Side-chain swaps in a nanobody against a RelE/ParE family toxin

The target was a RelE/ParE family toxin from a type II toxin-antitoxin system. Its site combined helices and a strand, with hydrophobic side chains lying beside polar and acidic ones.

Target sequence: MNQITFTRRALRDIKKLSLESQHRTELTIDALFDDVRAGDSLHGKWEGYWKLRAGDYRIIYLIKDESHVEIQYVRHRRKAYQRR

Starting nanobody (VHH): EVQLVESGGGLVQPGGSLRLSCAASGFNIFFHGMAWFRQAPGKEREGVSGIVGMMGSTYYADSVKGRFTISSDNAKNTVYLQMNSLRPEDTAVYYCARGKRFGGGVFRPSDIAYWGKGTLVTVSS

The predicted pose of the binder on its target:
Amino acid sequence: MNQITFTRRALRDIKKLSLESQHRTELTIDALFDDVRAGDSLHGKWEGYWKLRAGDYRIIYLIKDESHVEIQYVRHRRKAYQRR
Amino acid sequence: EVQLVESGGGLVQPGGSLRLSCAASGFNIFFHGMAWFRQAPGKEREGVSGIVGMMGSTYYADSVKGRFTISSDNAKNTVYLQMNSLRPEDTAVYYCARGKRFGGGVFRPSDIAYWGKGTLVTVSS
Repeated sequence: MNQITFTRRALRDIKKLSLESQHRTELTIDALFDDVRAGDSLHGKWEGYWKLRAGDYRIIYLIKDESHVEIQYVRHRRKAYQRR
Repeated sequence: EVQLVESGGGLVQPGGSLRLSCAASGFNIFFHGMAWFRQAPGKEREGVSGIVGMMGSTYYADSVKGRFTISSDNAKNTVYLQMNSLRPEDTAVYYCARGKRFGGGVFRPSDIAYWGKGTLVTVSS
């Protein structure tokens, strides 16, 4: 199984979500245990970042190596790309 | 359904060792705080050790620090408690417990919604 780590920012973001959104986030992140490329790659100024969709939220992550991903932050889809 | 199944209890002499296992099903232990509690006859259930897989954090009661080690195997969805240098006062039923999703290691029984059935550890000559 792949390794998944979280930044402090990602943990703060997740803890602010409703319990329902936290559950959806867990189910969505779970896919990364089997495939570091389960999300969609981003382009332009976000080149190198990846995203997963959890309802109205986006989970932004980096692939650290073949078997390790790091969750960077979780933001509402309209604001997910404001911080790089 | 959420299930927690403990194993590895038994009778051991003072100074001996045991390894407890908690096999979890119905959820991924990585996203929850997981804990061991124990209850000796006539006493309240008390926290022994906790682990938060996604943070890599571990917690221990003062009475077991240096002697007990909690760990997890995410591939087997299993939590372990390695108990070394066992003493008669460690005699208890040991319970596996599941904490909050994305939560920390909380050692209060009132915060636990899911308990295993327990495994008996007896430390005696």

Every structure here was predicted, and every binding outcome was computed rather than measured. Numbering runs sequentially along each chain, without an antibody scheme. Each variant was made by swapping binder residues in the best design so far.

The first variant was N28D in CDR1, where the asparagine hydrogen-bonded to target D30. Taken alone, this variant was predicted to bind far less tightly than the starting design. It had no reliable pose. The likely trouble was that aspartate removed a hydrogen-bond donor and put a negative charge beside an acidic residue.

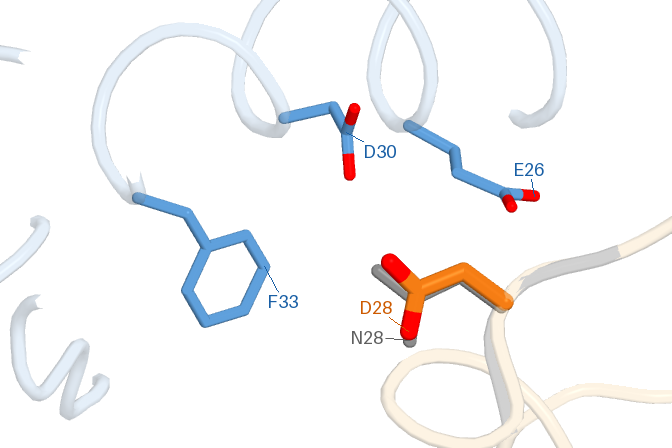
N28D overlaid on the earlier pose, with the old side chain gray, the new one orange and target E26, D30 and F33 blue. Dashes in these pictures mark polar contacts in a single prediction; the text follows the consensus of the predictions, so the two can differ.

M54Y+F102R changed two loops. M54 in CDR2 rested against target F6, while F102 in CDR3 touched target I14, Q22 and E26. If I had to sum up the prediction, it would be much worse. The binder found no convincing placement. A bulkier ring at 54 or a charge at 102 could have spoiled the packing, but the pair did not separate those effects.

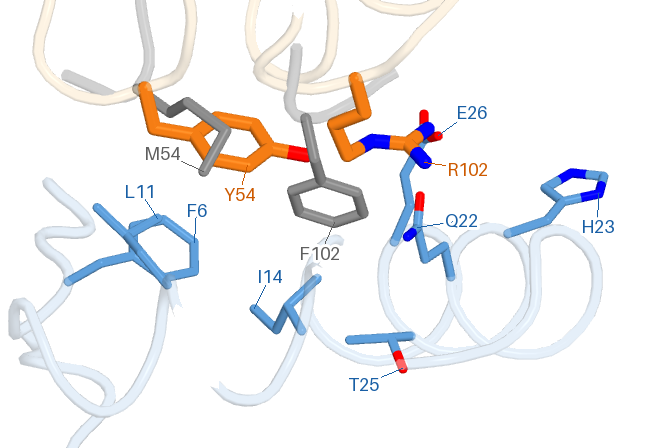
M54Y+F102R overlaid on the earlier pose, near target F6, I14, Q22 and E26.

F102V replaced that same ring, which lay against target I14, Q22 and E26, with a small branched side chain. In the model, this appeared to leave the nanobody worse at binding, with its position uncertain. Valine is still hydrophobic, so the site probably needed the reach or flat shape of phenylalanine too.

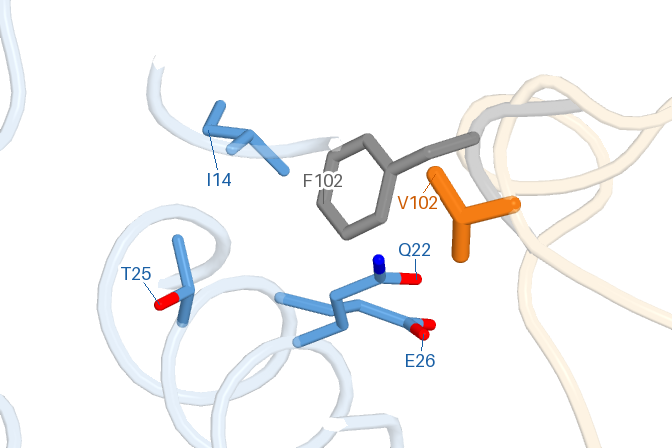
F102V overlaid on the earlier pose, near target I14, Q22, T25 and E26.

M54L put leucine in place of the methionine touching target F6. On its own, it was predicted to bind more tightly than the starting design, and it was carried forward. L54 kept target F6 and added L11, while binder F102 also gained contact with F6. Leucine is branched and less flexible than methionine, which may have given a snugger fit on this nonpolar patch.

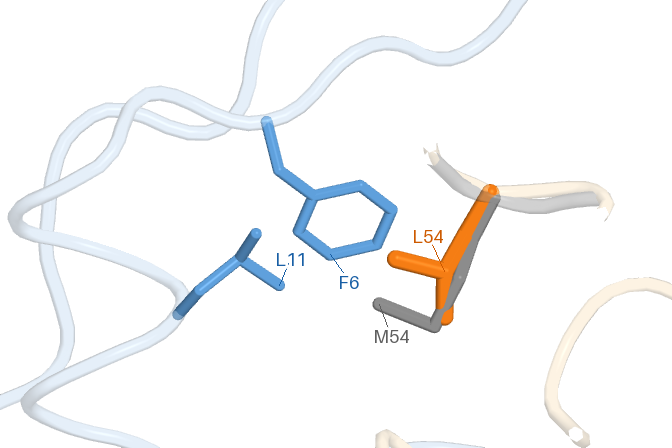
M54L beside target F6 and L11.

N28L+F30L altered both the hydrogen-bond partner of target D30 and the CDR1 ring that covered target I4, F6 and F33. In short, the computed result was far worse than M54L alone. The binder shifted, so that L28 occupied the ring's former patch, L30 met target F6 and L11, and L54 reached target I14. Binder F31 lost target I29, D30 and F33. The new contacts apparently could not make up for those lost, though neither swap could be blamed individually.

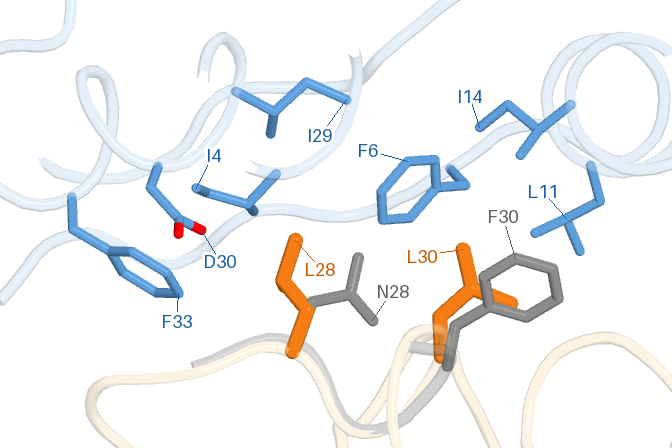
N28L+F30L in the variant's pose, near target I4, F6, L11 and F33.

F27E put an acid at a CDR1 position whose phenylalanine had no consistent contact with the target. In the model, the swap appeared to weaken binding. The nanobody took up a different pose, in which E27 only grazed target T5. The phenylalanine may have helped shape the loop, but the contacts did not settle the cause.

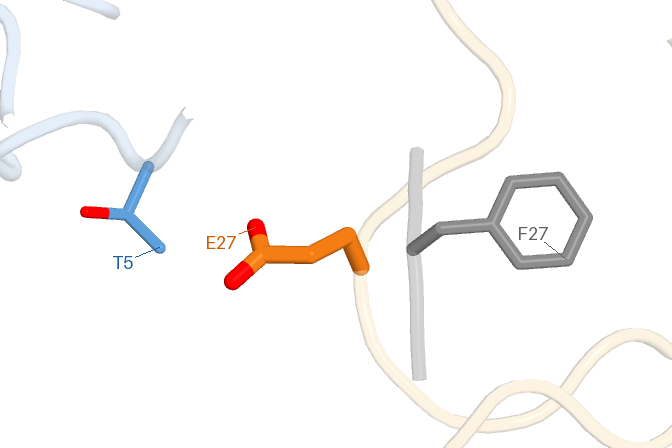
F27E in the variant's pose, beside target T5.

N28L+F31D replaced the asparagine bonded to target D30 and the CDR1 ring lying across target E26, I29, D30 and F33. As a pair, the swaps were expected to give far weaker binding than the best design so far. The binder sat differently, and neither new residue held a steady contact. An aspartate facing two target acids was a plausible problem, as was losing the hydrogen bond.

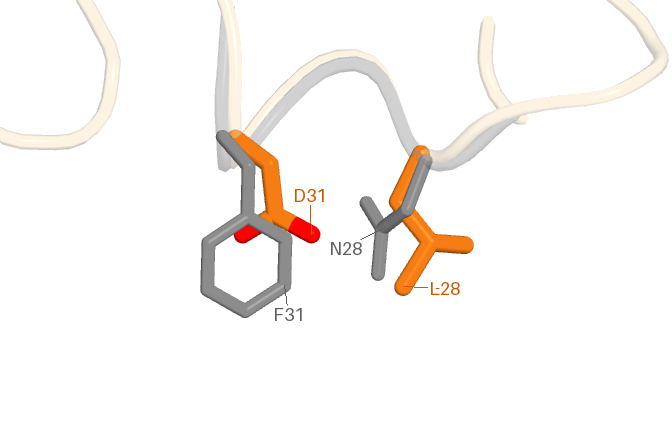
N28L+F31D in the variant's pose, with no target residue near enough to draw.

F31N exchanged only the ring that touched target E26, I29, D30 and F33, this time for a neutral amide. My summary of the prediction would be much worse. No dependable pose emerged. Since asparagine carries no charge, losing the large nonpolar surface seemed enough to do serious harm.

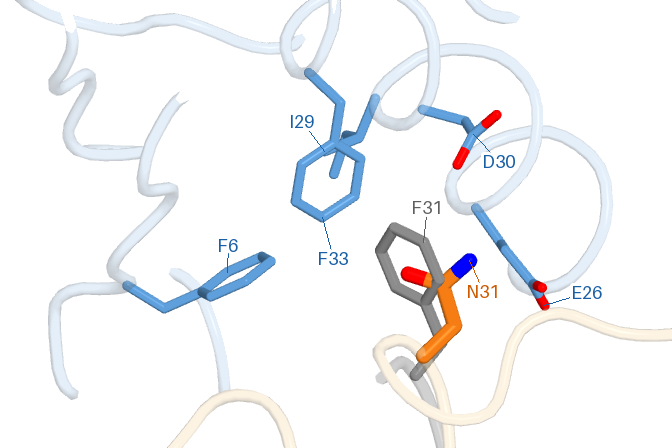
F31N overlaid on the earlier pose, near target E26, I29, D30 and F33.

F102R came next as a single swap, at a ring that now contacted target F6, I14, Q22 and E26. The modelled nanobody appeared far worse at binding. It adopted another pose, with R102 against target L19 instead. A flexible, charged side chain was probably a poor substitute beside target F6 and I14, even with acidic E26 nearby.

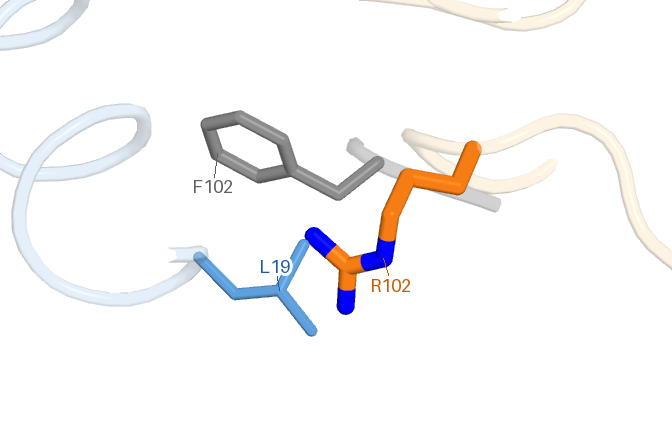
F102R in the variant's pose, beside target L19.

F31Y added a hydroxyl to the ring resting on target E26, I29, D30 and F33. Taken alone, it was predicted to bind less tightly than the best design so far. Y31 kept those contacts and formed hydrogen bonds to target D30 and the backbone of E26, but binder N28 lost its own bond to D30. Competition for that partner, or the cost of taking a hydroxyl out of water, may have outweighed the new bonds.

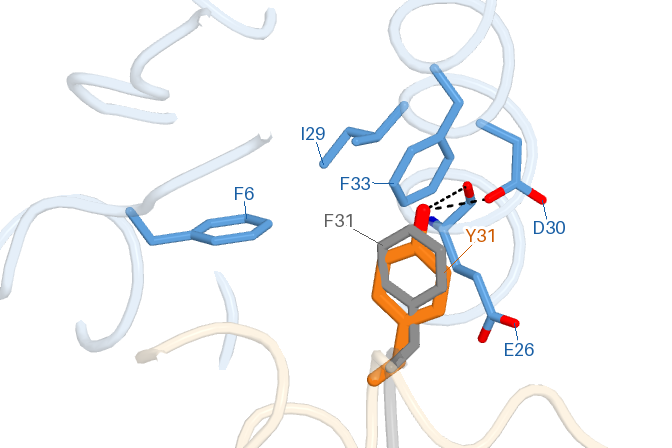
F31Y among target F6, E26, I29, D30 and F33.

R101K+F102Y changed neighbours in CDR3. R101 touched target H23 and formed a salt bridge with E26, while F102 met target F6, I14, Q22 and E26. Put briefly, the predicted outcome was far worse. Without a trustworthy pose there were no new contacts to explain it, although keeping a positive charge and an aromatic ring was evidently not sufficient.

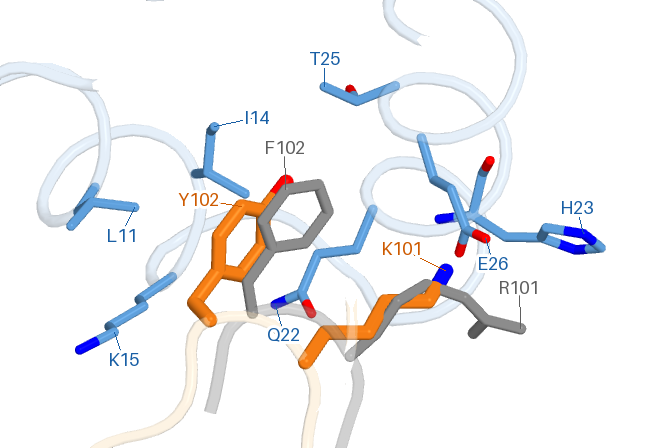
R101K+F102Y overlaid on the earlier pose, near target I14, Q22, H23 and E26.

F31W enlarged the ring that sat against target E26, I29, D30 and F33. In the model, this appeared to make a poorer binder. W31 touched target F6, E26 and I29 and hydrogen-bonded to D30, but no longer met F33. Binder F102 gained target K15 while losing F6 and E26, suggesting that the larger indole disturbed the packing of the neighbouring loop.

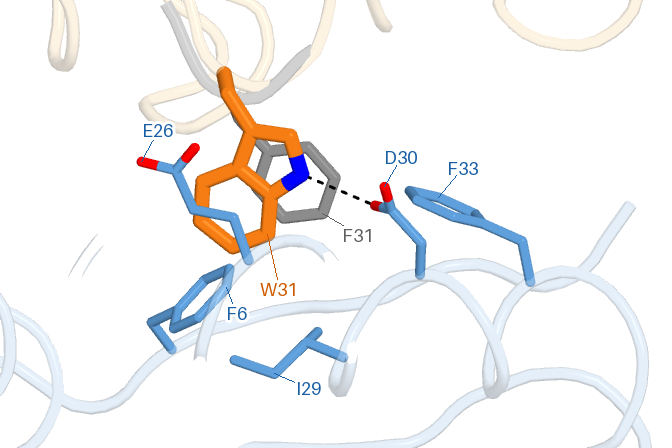
F31W among target F6, E26, I29, D30 and F33.

M55W replaced a CDR2 methionine that only brushed target L11. By itself, the swap was expected to give much weaker binding than the best design so far. The complex could not be placed with confidence. Tryptophan may have been too bulky for this edge of the interface, but no contacts confirmed that.

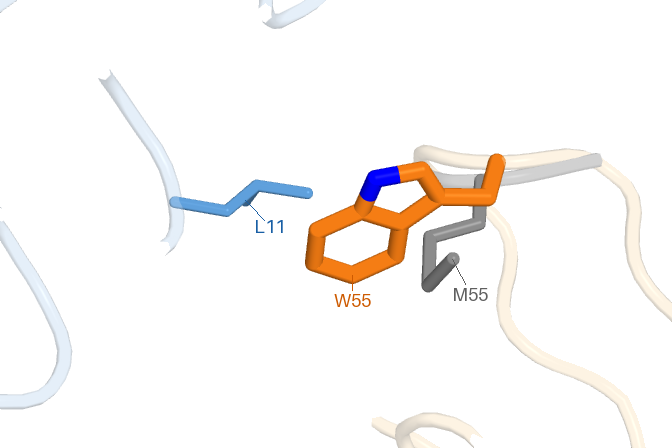
M55W overlaid on the earlier pose, beside target L11.

F102Y, with R101 retained, added a hydroxyl to the ring contacting target F6, I14, Q22 and E26. If I had to sum up this prediction, it would be far worse. The pose shifted and Y102 only skimmed target L19 and Q22. Binder N28 and F31 traded target D30 for F6, and binder F30 traded target F33 for L11. The original niche probably had no room or suitable partner for a hydroxyl.

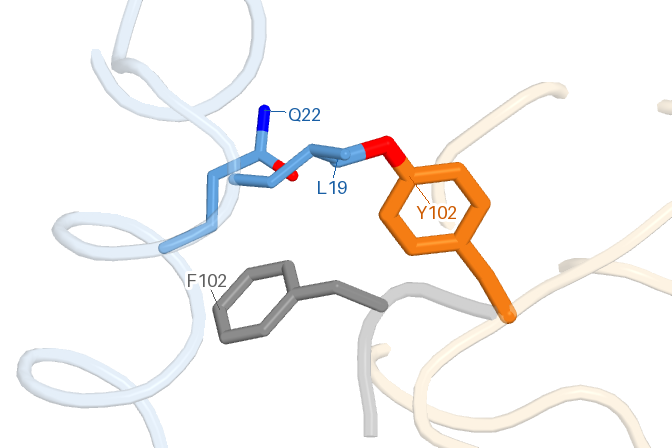
F102Y in the variant's pose, near target L19 and Q22.

F27E+N28R changed the CDR1 phenylalanine that lacked a steady target contact and the asparagine bonded to target D30. In the model, the pair appeared to improve binding, and both swaps were carried forward with M54L. R28 formed a salt bridge with target D30 and lay against D30 and F33. E27 touched and hydrogen-bonded to target H23, despite sitting near the like charge of target E26.

Elsewhere, binder H32 gained target E26 and binder F31 lost target D30. R101 left target H23 and E26 to hydrogen-bond with the backbone of target K15 and L17. Because F27E alone had fared worse, N28R made the difference in this background, perhaps by anchoring the loop where E27 could reach the histidine. N28R was never tried alone, so whether E27 helped remained unknown.

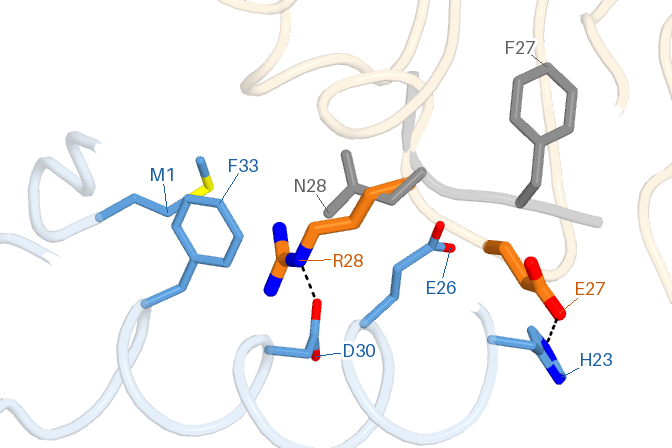
F27E+N28R near target H23, E26, D30 and F33.

G105R placed arginine at a CDR3 glycine with no regular target contact. With this single swap, the variant was predicted to bind more tightly than the best design so far, and it was kept. R105 made no steady contact either. Binder F31 gained target F6, and framework residues N74 and A75 reached target F33 and M1, respectively. Binder L54 lost target L11, and R101 lost its bonds to the target backbone. Replacing a flexible glycine may have altered the loop, or the added charge may have mattered, but the contacts gave no direct explanation.

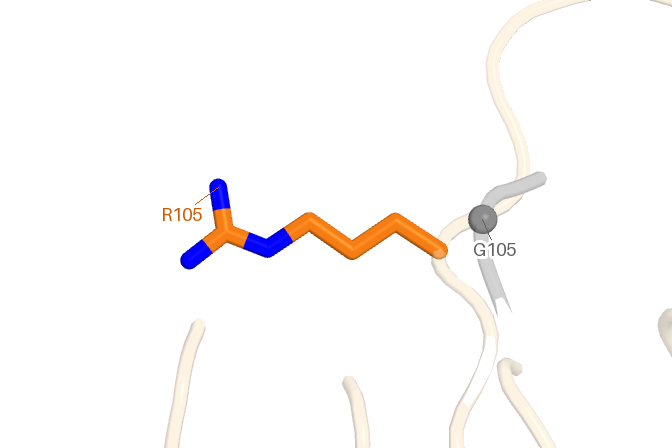
G105R, with no target residue near enough to draw.

The best design overall was F27E+N28R+M54L+G105R. It had a confidently modelled interface and was predicted to bind far better than the start.

Final sequence: EVQLVESGGGLVQPGGSLRLSCAASGERIFFHGMAWFRQAPGKEREGVSGIVGLMGSTYYADSVKGRFTISSDNAKNTVYLQMNSLRPEDTAVYYCARGKRFGGRVFRPSDIAYWGKGTLVTVSS

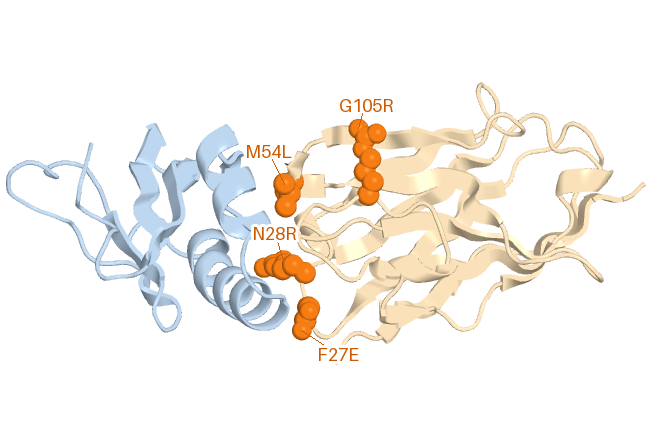
The final complex, with the target pale blue, the binder pale orange and the side chains changed from the start as orange spheres.

For this target, the predictions favored a core of binder phenylalanines: F30 on target I4, F6 and F33; F31 on target F6, E26, I29 and F33; and F102 extending from target F6, L11 and I14 to K15, Q22 and E26. Every replacement tried at 31 or 102 fared worse, including other aromatics, while F30 was changed only as part of a pair. Beside that core, leucine was preferred to methionine at binder position 54.

At the polar rim, the predictions favored binder R28 opposite target D30, accompanied by E27 at target H23 and H32 hydrogen-bonded to target E26. Arginine at binder position 105 seemed to help indirectly. They argued against an acid at 28, glutamate at 27 without R28, tryptophan at 55, and small, charged or hydroxyl-bearing substitutes for the rings at 31 and 102.